# Mutating a minibinder against heptaprenylglyceryl phosphate synthase

The target is heptaprenylglyceryl phosphate synthase from Brevibacillus brevis.

Target sequence: MIDYRGWRHTFKLDPDKTIDDEALEAICESGTDAIIVGGTYGVTYDNTLELMSRLRRYAVPAVLEISSLDAVVPGFDSYLIPLVLNAGDPDWIFAPHVSGLQAFGAYIHWDEIITEGYIIANPEAGVAQLTKARPIADATQAKAYAQVATNICRLPIVYMEYSGTYGDPTIVKAAKTGAGEAHLFYGGGIRNPEQAAEMAAIADTVVVGNVIYDDLDAALATVKAVKGTQY

Starting binder sequence: RLAEMRDRYGRIRRLSAFISALFSALFERPGGPTPREGVAYRERLRVAVIFLGEEIEWFRRALQ

All structures and binding outcomes here are computed predictions, and none has been measured.

## Around the target's Arg56

Round 1. Binder Glu54, on helix 2, forms a salt bridge with target Arg56. Does the binder bind better with glutamate 54 changed to glutamine?

Prediction: No, far worse. The variant cannot be placed on the target with confidence. Glutamine is similar in size but uncharged, which suggests that the attraction to Arg56 matters. The starting design remains the incumbent, the best design so far.

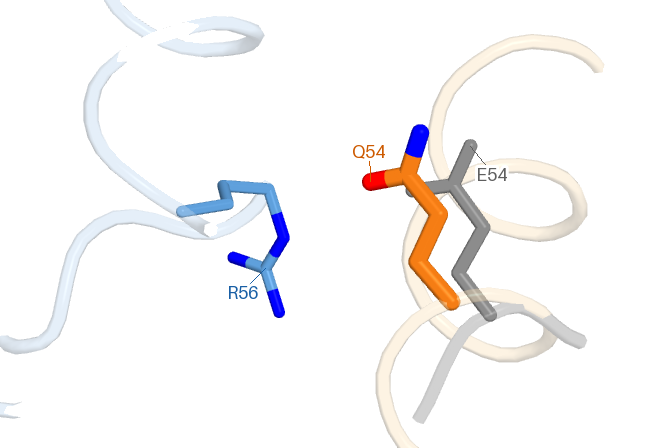
Glutamate 54 to glutamine beside target Arg56, with the old side chain gray, the new one orange and the target blue. Dashes in these pictures mark polar contacts in a single prediction; the description keeps to bonds found in a majority of the models.

Round 2. Binder Tyr41 rests against target Tyr107 and hydrogen-bonds to the backbone of target Ala103. Does tyrosine 41 to phenylalanine, combined with glutamate 54 to glutamine at the Arg56 salt bridge, make binding stronger?

Prediction: No, modelled binding is far worse, and no reliable arrangement emerges. The glutamine does comparable damage alone, so this round says little about the phenylalanine.

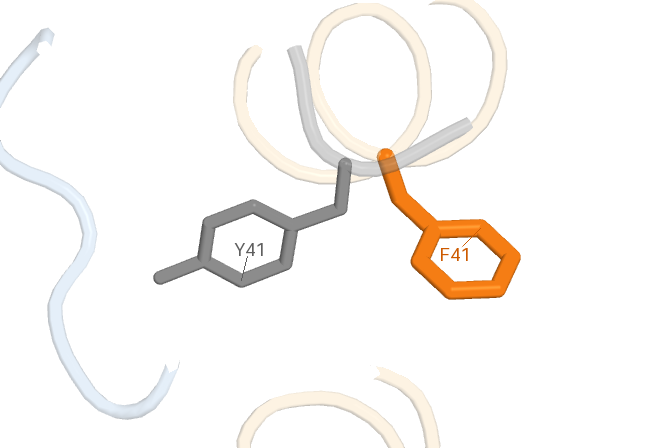
Tyrosine 41 to phenylalanine, with the earlier binder superimposed on the variant.

Round 3. Binder Arg11 pairs with the target's Asp77 and hydrogen-bonds to its backbone at Arg56 and Tyr58, while binder Val47 touches target Leu49 and Pro74. Briefly, what do arginine 11 to lysine and valine 47 to phenylalanine do to binding?

Prediction: Together they are expected to impair it severely, and the binder's position becomes uncertain. Lysine may fail to reproduce arginine's spread of hydrogen bonds, or phenylalanine may be too bulky, but the effects cannot be separated.

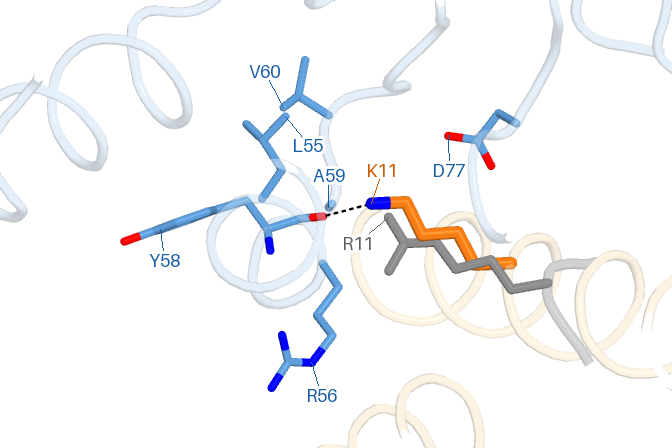
Arginine 11 to lysine, near target Arg56, Tyr58 and Asp77.

## The beginning of helix 1

Round 4. Binder Asp7 only grazes target Ala59. Is aspartate 7 to leucine likely to strengthen binding?

Prediction: Yes, likely, and this variant becomes the incumbent. Leu7 lies against target Pro61 and Asp77, probably adding nonpolar contact while removing a negative charge near that aspartate. The gain comes even though binder Arg11 loses its hydrogen bond to target Tyr58 and approaches the like-charged target Arg56, and binder Phe18 leaves target Tyr79.

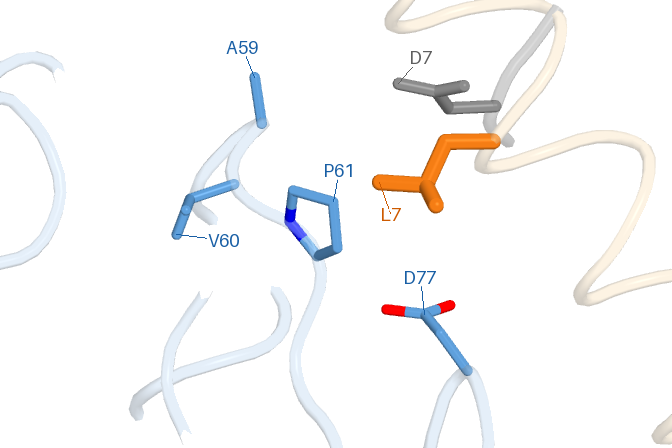
Aspartate 7 to leucine, with target Ala59, Pro61 and Asp77.

Round 5. Binder Glu4 sits against target Ala59. How does glutamate 4 to glutamine fare compared with the incumbent?

Prediction: It fares about equally and is not kept. Gln4 still touches Ala59, so the charge here seems dispensable. Changes elsewhere, including a new salt bridge from binder Arg13 to target Glu112, bring no net benefit.

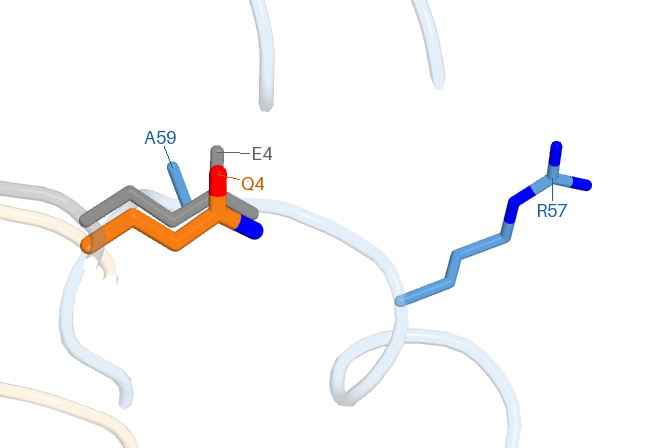
Glutamate 4 to glutamine, with target Arg57 and Ala59.

Round 6. At that same contact with target Ala59, does the binder bind better with glutamate 4 changed to tyrosine?

Prediction: No, it is predicted to bind far worse, with no dependable fit to the target. Since neutral glutamine is tolerated, the large ring is a likelier cause than the lost charge, though there are no contacts to confirm this.

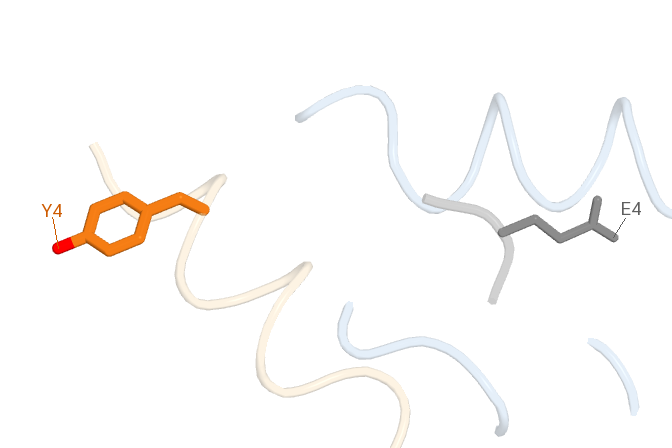
Glutamate 4 to tyrosine, with the earlier binder overlaid on the variant.

## Facing the target's Pro74, Tyr107 and His109

Round 7. Binder Phe18 contacts target Pro74 and Tyr107. Does phenylalanine 18 to leucine make the binder hold the target better?

Prediction: No, computed binding stays about the same, and the incumbent stands. Leu18 keeps the Pro74 contact but no longer reaches Tyr107, and a few neighboring contacts shift. An aromatic ring appears unnecessary here.

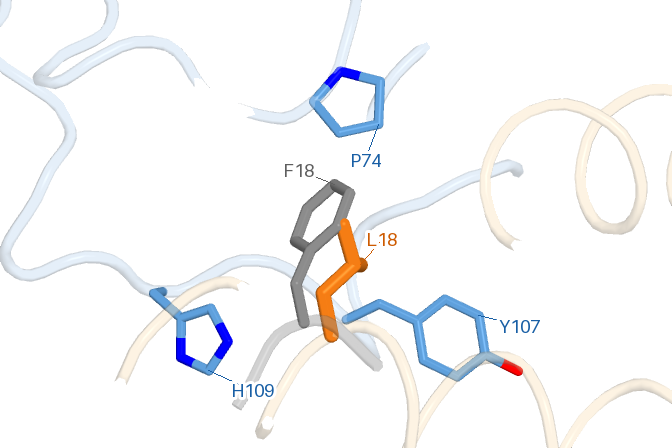
Phenylalanine 18 to leucine, with target Pro74, Tyr107 and His109.

Round 8. Binder Ala21 touches target Tyr107. In brief, what does alanine 21 to threonine do to binding?

Prediction: It improves modelled binding, and Thr21 joins Leu7 in the incumbent. Threonine stays against Tyr107 and adds a hydrogen bond to target His109, although binder Ala17 loses some contact with that histidine. Offering both a methyl group and a hydroxyl probably suits a spot between an aromatic ring and a polar partner.

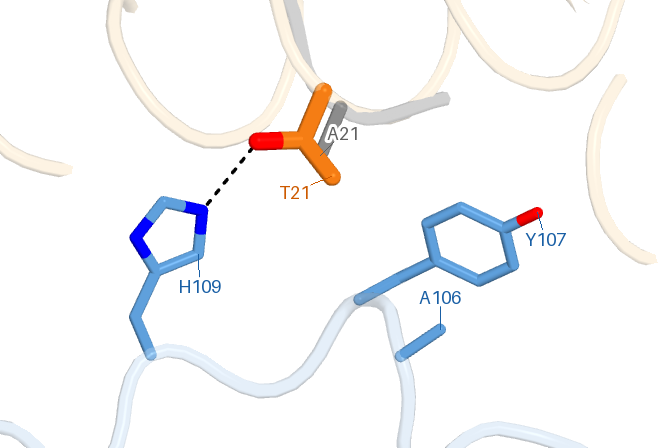
Alanine 21 to threonine, with target Ala106, Tyr107 and His109.

Round 9. In this incumbent, binder Phe18 leans only on target Pro74. Is phenylalanine 18 to tyrosine likely to strengthen binding?

Prediction: No, it is expected to weaken it slightly. Tyr18 still meets Pro74, but binder Arg44 loses its contact with that proline and its hydrogen bond to the backbone of target Val72. The added hydroxyl may unsettle the arginine without finding a partner of its own.

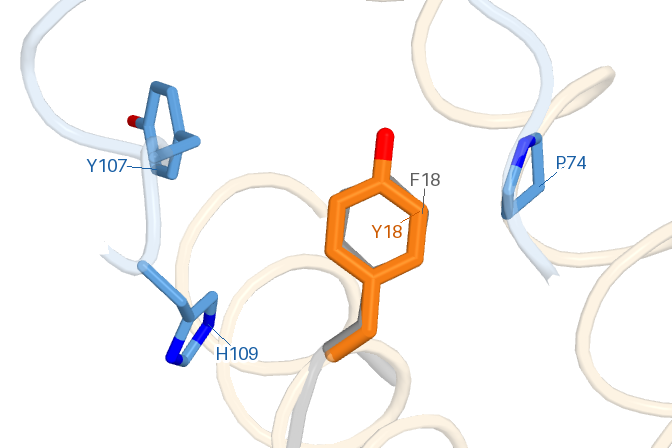
Phenylalanine 18 to tyrosine, with target Pro74, Tyr107 and His109.

Round 10. With binder Phe18 still against target Pro74 in the incumbent, how does phenylalanine 18 to asparagine fare?

Prediction: It fares about equally and is set aside. Asn18 trades Pro74 for a hydrogen bond to target His109, while binder Leu15 and Arg44 reach target Gly75 and Phe104, respectively. These additions may offset the lost ring, or the ring may contribute little.

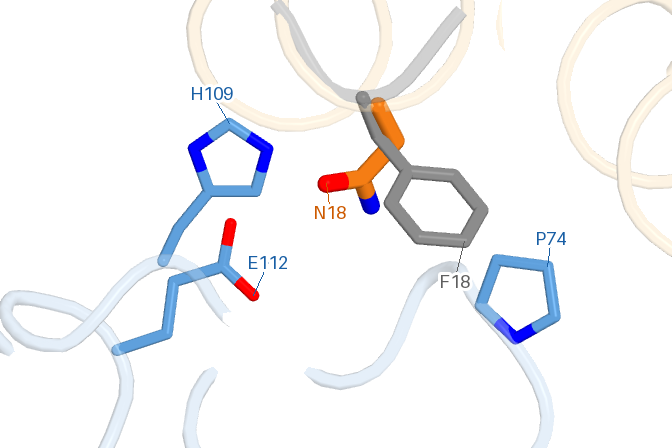
Phenylalanine 18 to asparagine, with target Pro74, His109 and Glu112.

Round 11. Binder Phe18 touches target Pro74, and binder Tyr41 lies against target Tyr107, now without its original hydrogen bond. Does the binder bind better with both phenylalanine 18 to threonine and tyrosine 41 to phenylalanine?

Prediction: Yes, slightly better, and both mutations enter the incumbent. Thr18 makes only glancing contact with target Pro74, His109 and Glu112, while Phe41 nestles against target Phe104 and Tyr107. A nonpolar ring plausibly suits that aromatic patch, but neither mutation is tested alone, so the credit belongs to the pair.

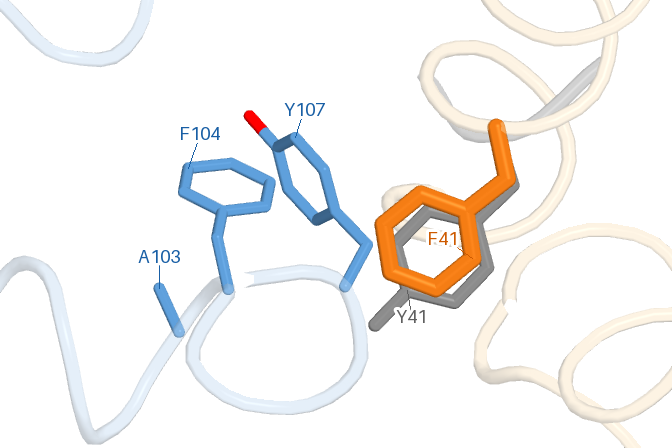
Tyrosine 41 to phenylalanine, with target Ala103, Phe104 and Tyr107.

## The connecting loop and helix 2

Round 12. Binder Pro33, in the loop, has no consistent partner on the target. Does proline 33 to leucine make binding stronger?

Prediction: No, predicted binding stays about the same, so proline remains. Leu33 reaches target Tyr107, and binder Glu37 meets target Phe104. Losing proline's rigidity may cancel the benefit of these contacts.

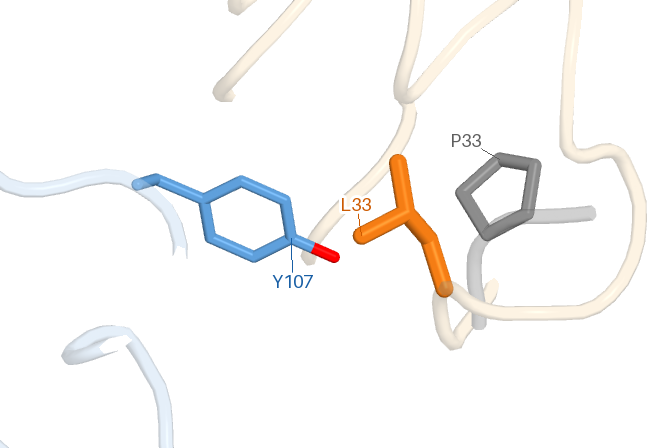
Proline 33 to leucine, with target Tyr107.

Round 13. Neither Gly32 in the binder's loop nor Ala40 on its second helix stays in touch with the target. Briefly, how do glycine 32 to glutamate and alanine 40 to methionine affect binding?

Prediction: Essentially no effect is expected, and neither is kept. Glu32 finds no lasting partner, while Met40 reaches target Phe104 and binder Arg29 meets target Tyr107. Extra contact around these rings seems to add little.

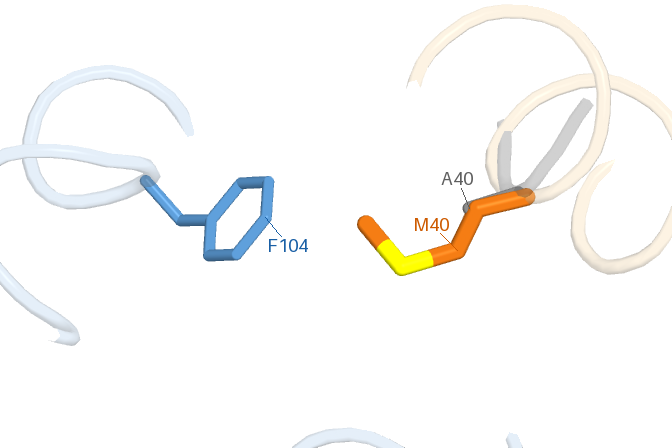
Alanine 40 to methionine, with target Phe104.

Round 14. Binder Arg36 just brushes target Asp70 and Phe104, and binder Ala40 has no regular target contact. Are arginine 36 to glutamate and alanine 40 to glutamine likely to strengthen binding?

Prediction: No, the pair is probably neutral, and the incumbent is unchanged. Glu36 does not engage the target, while Gln40 touches target Phe104. Binder Leu7 and Arg14 also reach target Ala59 and Met1, respectively. Both mutated positions appear peripheral, though opposing effects could be hidden within the pair.

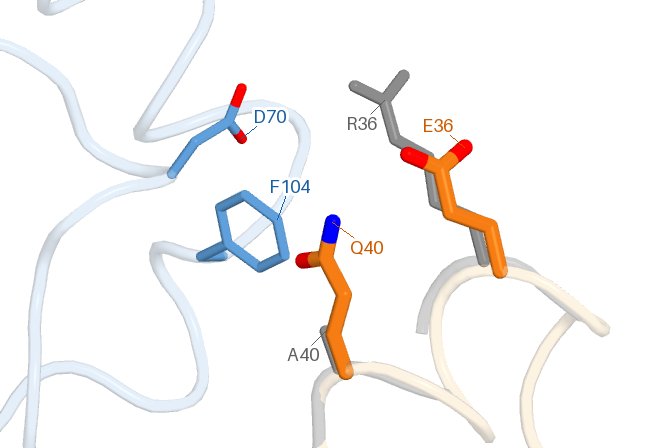
Arginine 36 to glutamate and alanine 40 to glutamine, with target Asp70 and Phe104.

Round 15. Binder Arg44 lies against the target's Tyr45 and Pro74 and hydrogen-bonds to its backbone at Asp70 and Val72. Binder Glu54 pairs with target Arg56. How does arginine 44 to methionine, together with glutamate 54 to tyrosine, fare against the incumbent?

Prediction: It fares far worse, yielding no trustworthy model of the complex. Methionine cannot donate arginine's hydrogen bonds, and tyrosine lacks the charge for a salt bridge. Given round 1, losing Glu54 could be enough, so the cost at position 44 is unknown.

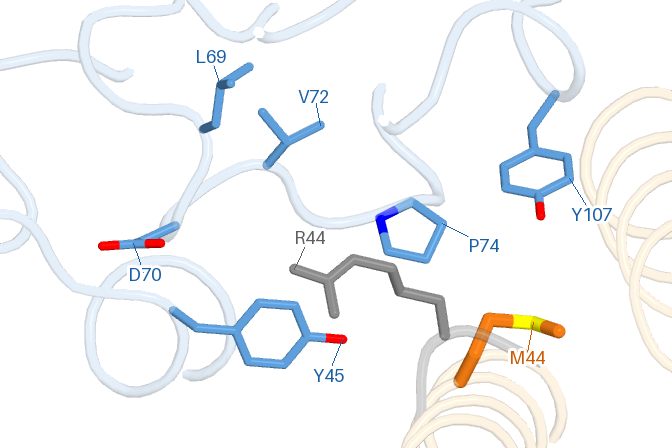
Arginine 44 to methionine, with target Tyr45, Asp70, Val72 and Pro74.

Round 16. Binder Glu43 rests on target Tyr45 and hydrogen-bonds to it. Does the binder bind better with glutamate 43 changed to aspartate?

Prediction: No, about the same, and glutamate stays. Asp43 preserves both interactions, suggesting that the shorter acid reaches well enough. Binder Ala17 loses its backbone hydrogen bond to target His109 at no evident cost.

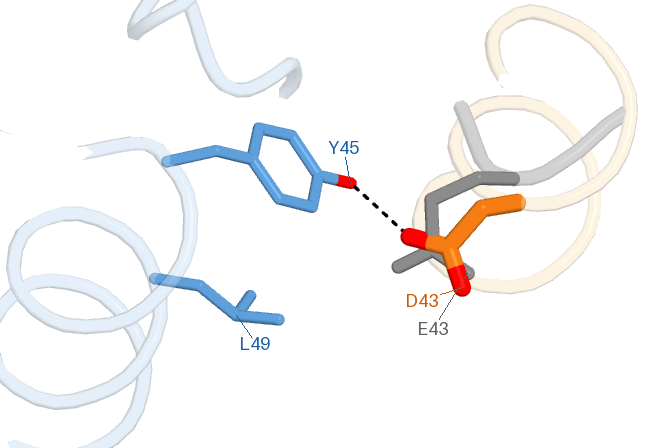
Glutamate 43 to aspartate, with target Tyr45 and Leu49.

## The interface as a whole

The best design is the incumbent from round 11, predicted to bind far better than the start and modelled with confidence. It carries aspartate 7 to leucine, phenylalanine 18 to threonine, alanine 21 to threonine and tyrosine 41 to phenylalanine.

Final binder sequence: RLAEMRLRYGRIRRLSATISTLFSALFERPGGPTPREGVAFRERLRVAVIFLGEEIEWFRRALQ

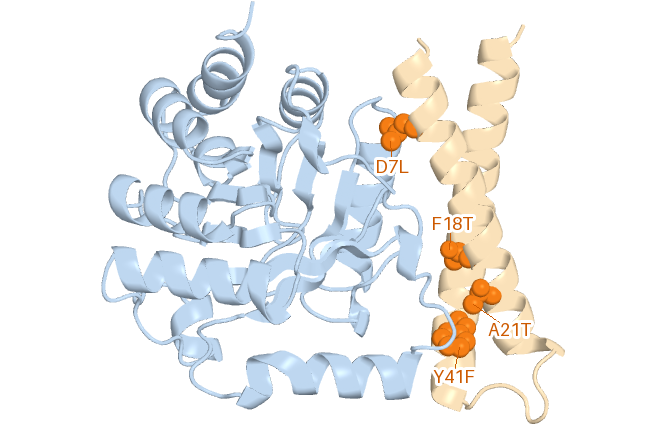
The final complex, with the target pale blue, the binder pale orange and the side chains that differ from the start as orange spheres.

On the binder's first helix, the predictions favor nonpolar leucine at position 7, against target Pro61 and Asp77, and threonine at 21, small and able to hydrogen-bond, between target Tyr107 and His109. Binder Arg11 and Arg14 supply positive charge for target Asp77. Position 18 accepts several kinds of side chain, although tyrosine is slightly disfavored.

On the second helix, they favor an acid at 54, which joins binder Glu55 in pairing with target Arg56. Binder Phe41 meets the target's Phe104 and Tyr107, Arg44 hydrogen-bonds to the target backbone, and either acid serves at 43. The binder's Val47, Ala48 and Phe51 cover the nonpolar surface around target Leu49 and Pro74, though their individual contributions are untested.

The predictions argue against removing the binder's charge at 54, placing tyrosine at 4, or combining lysine at 11 with phenylalanine at 47. They give no clear reward for extra contacts from the binder's loop or position 40.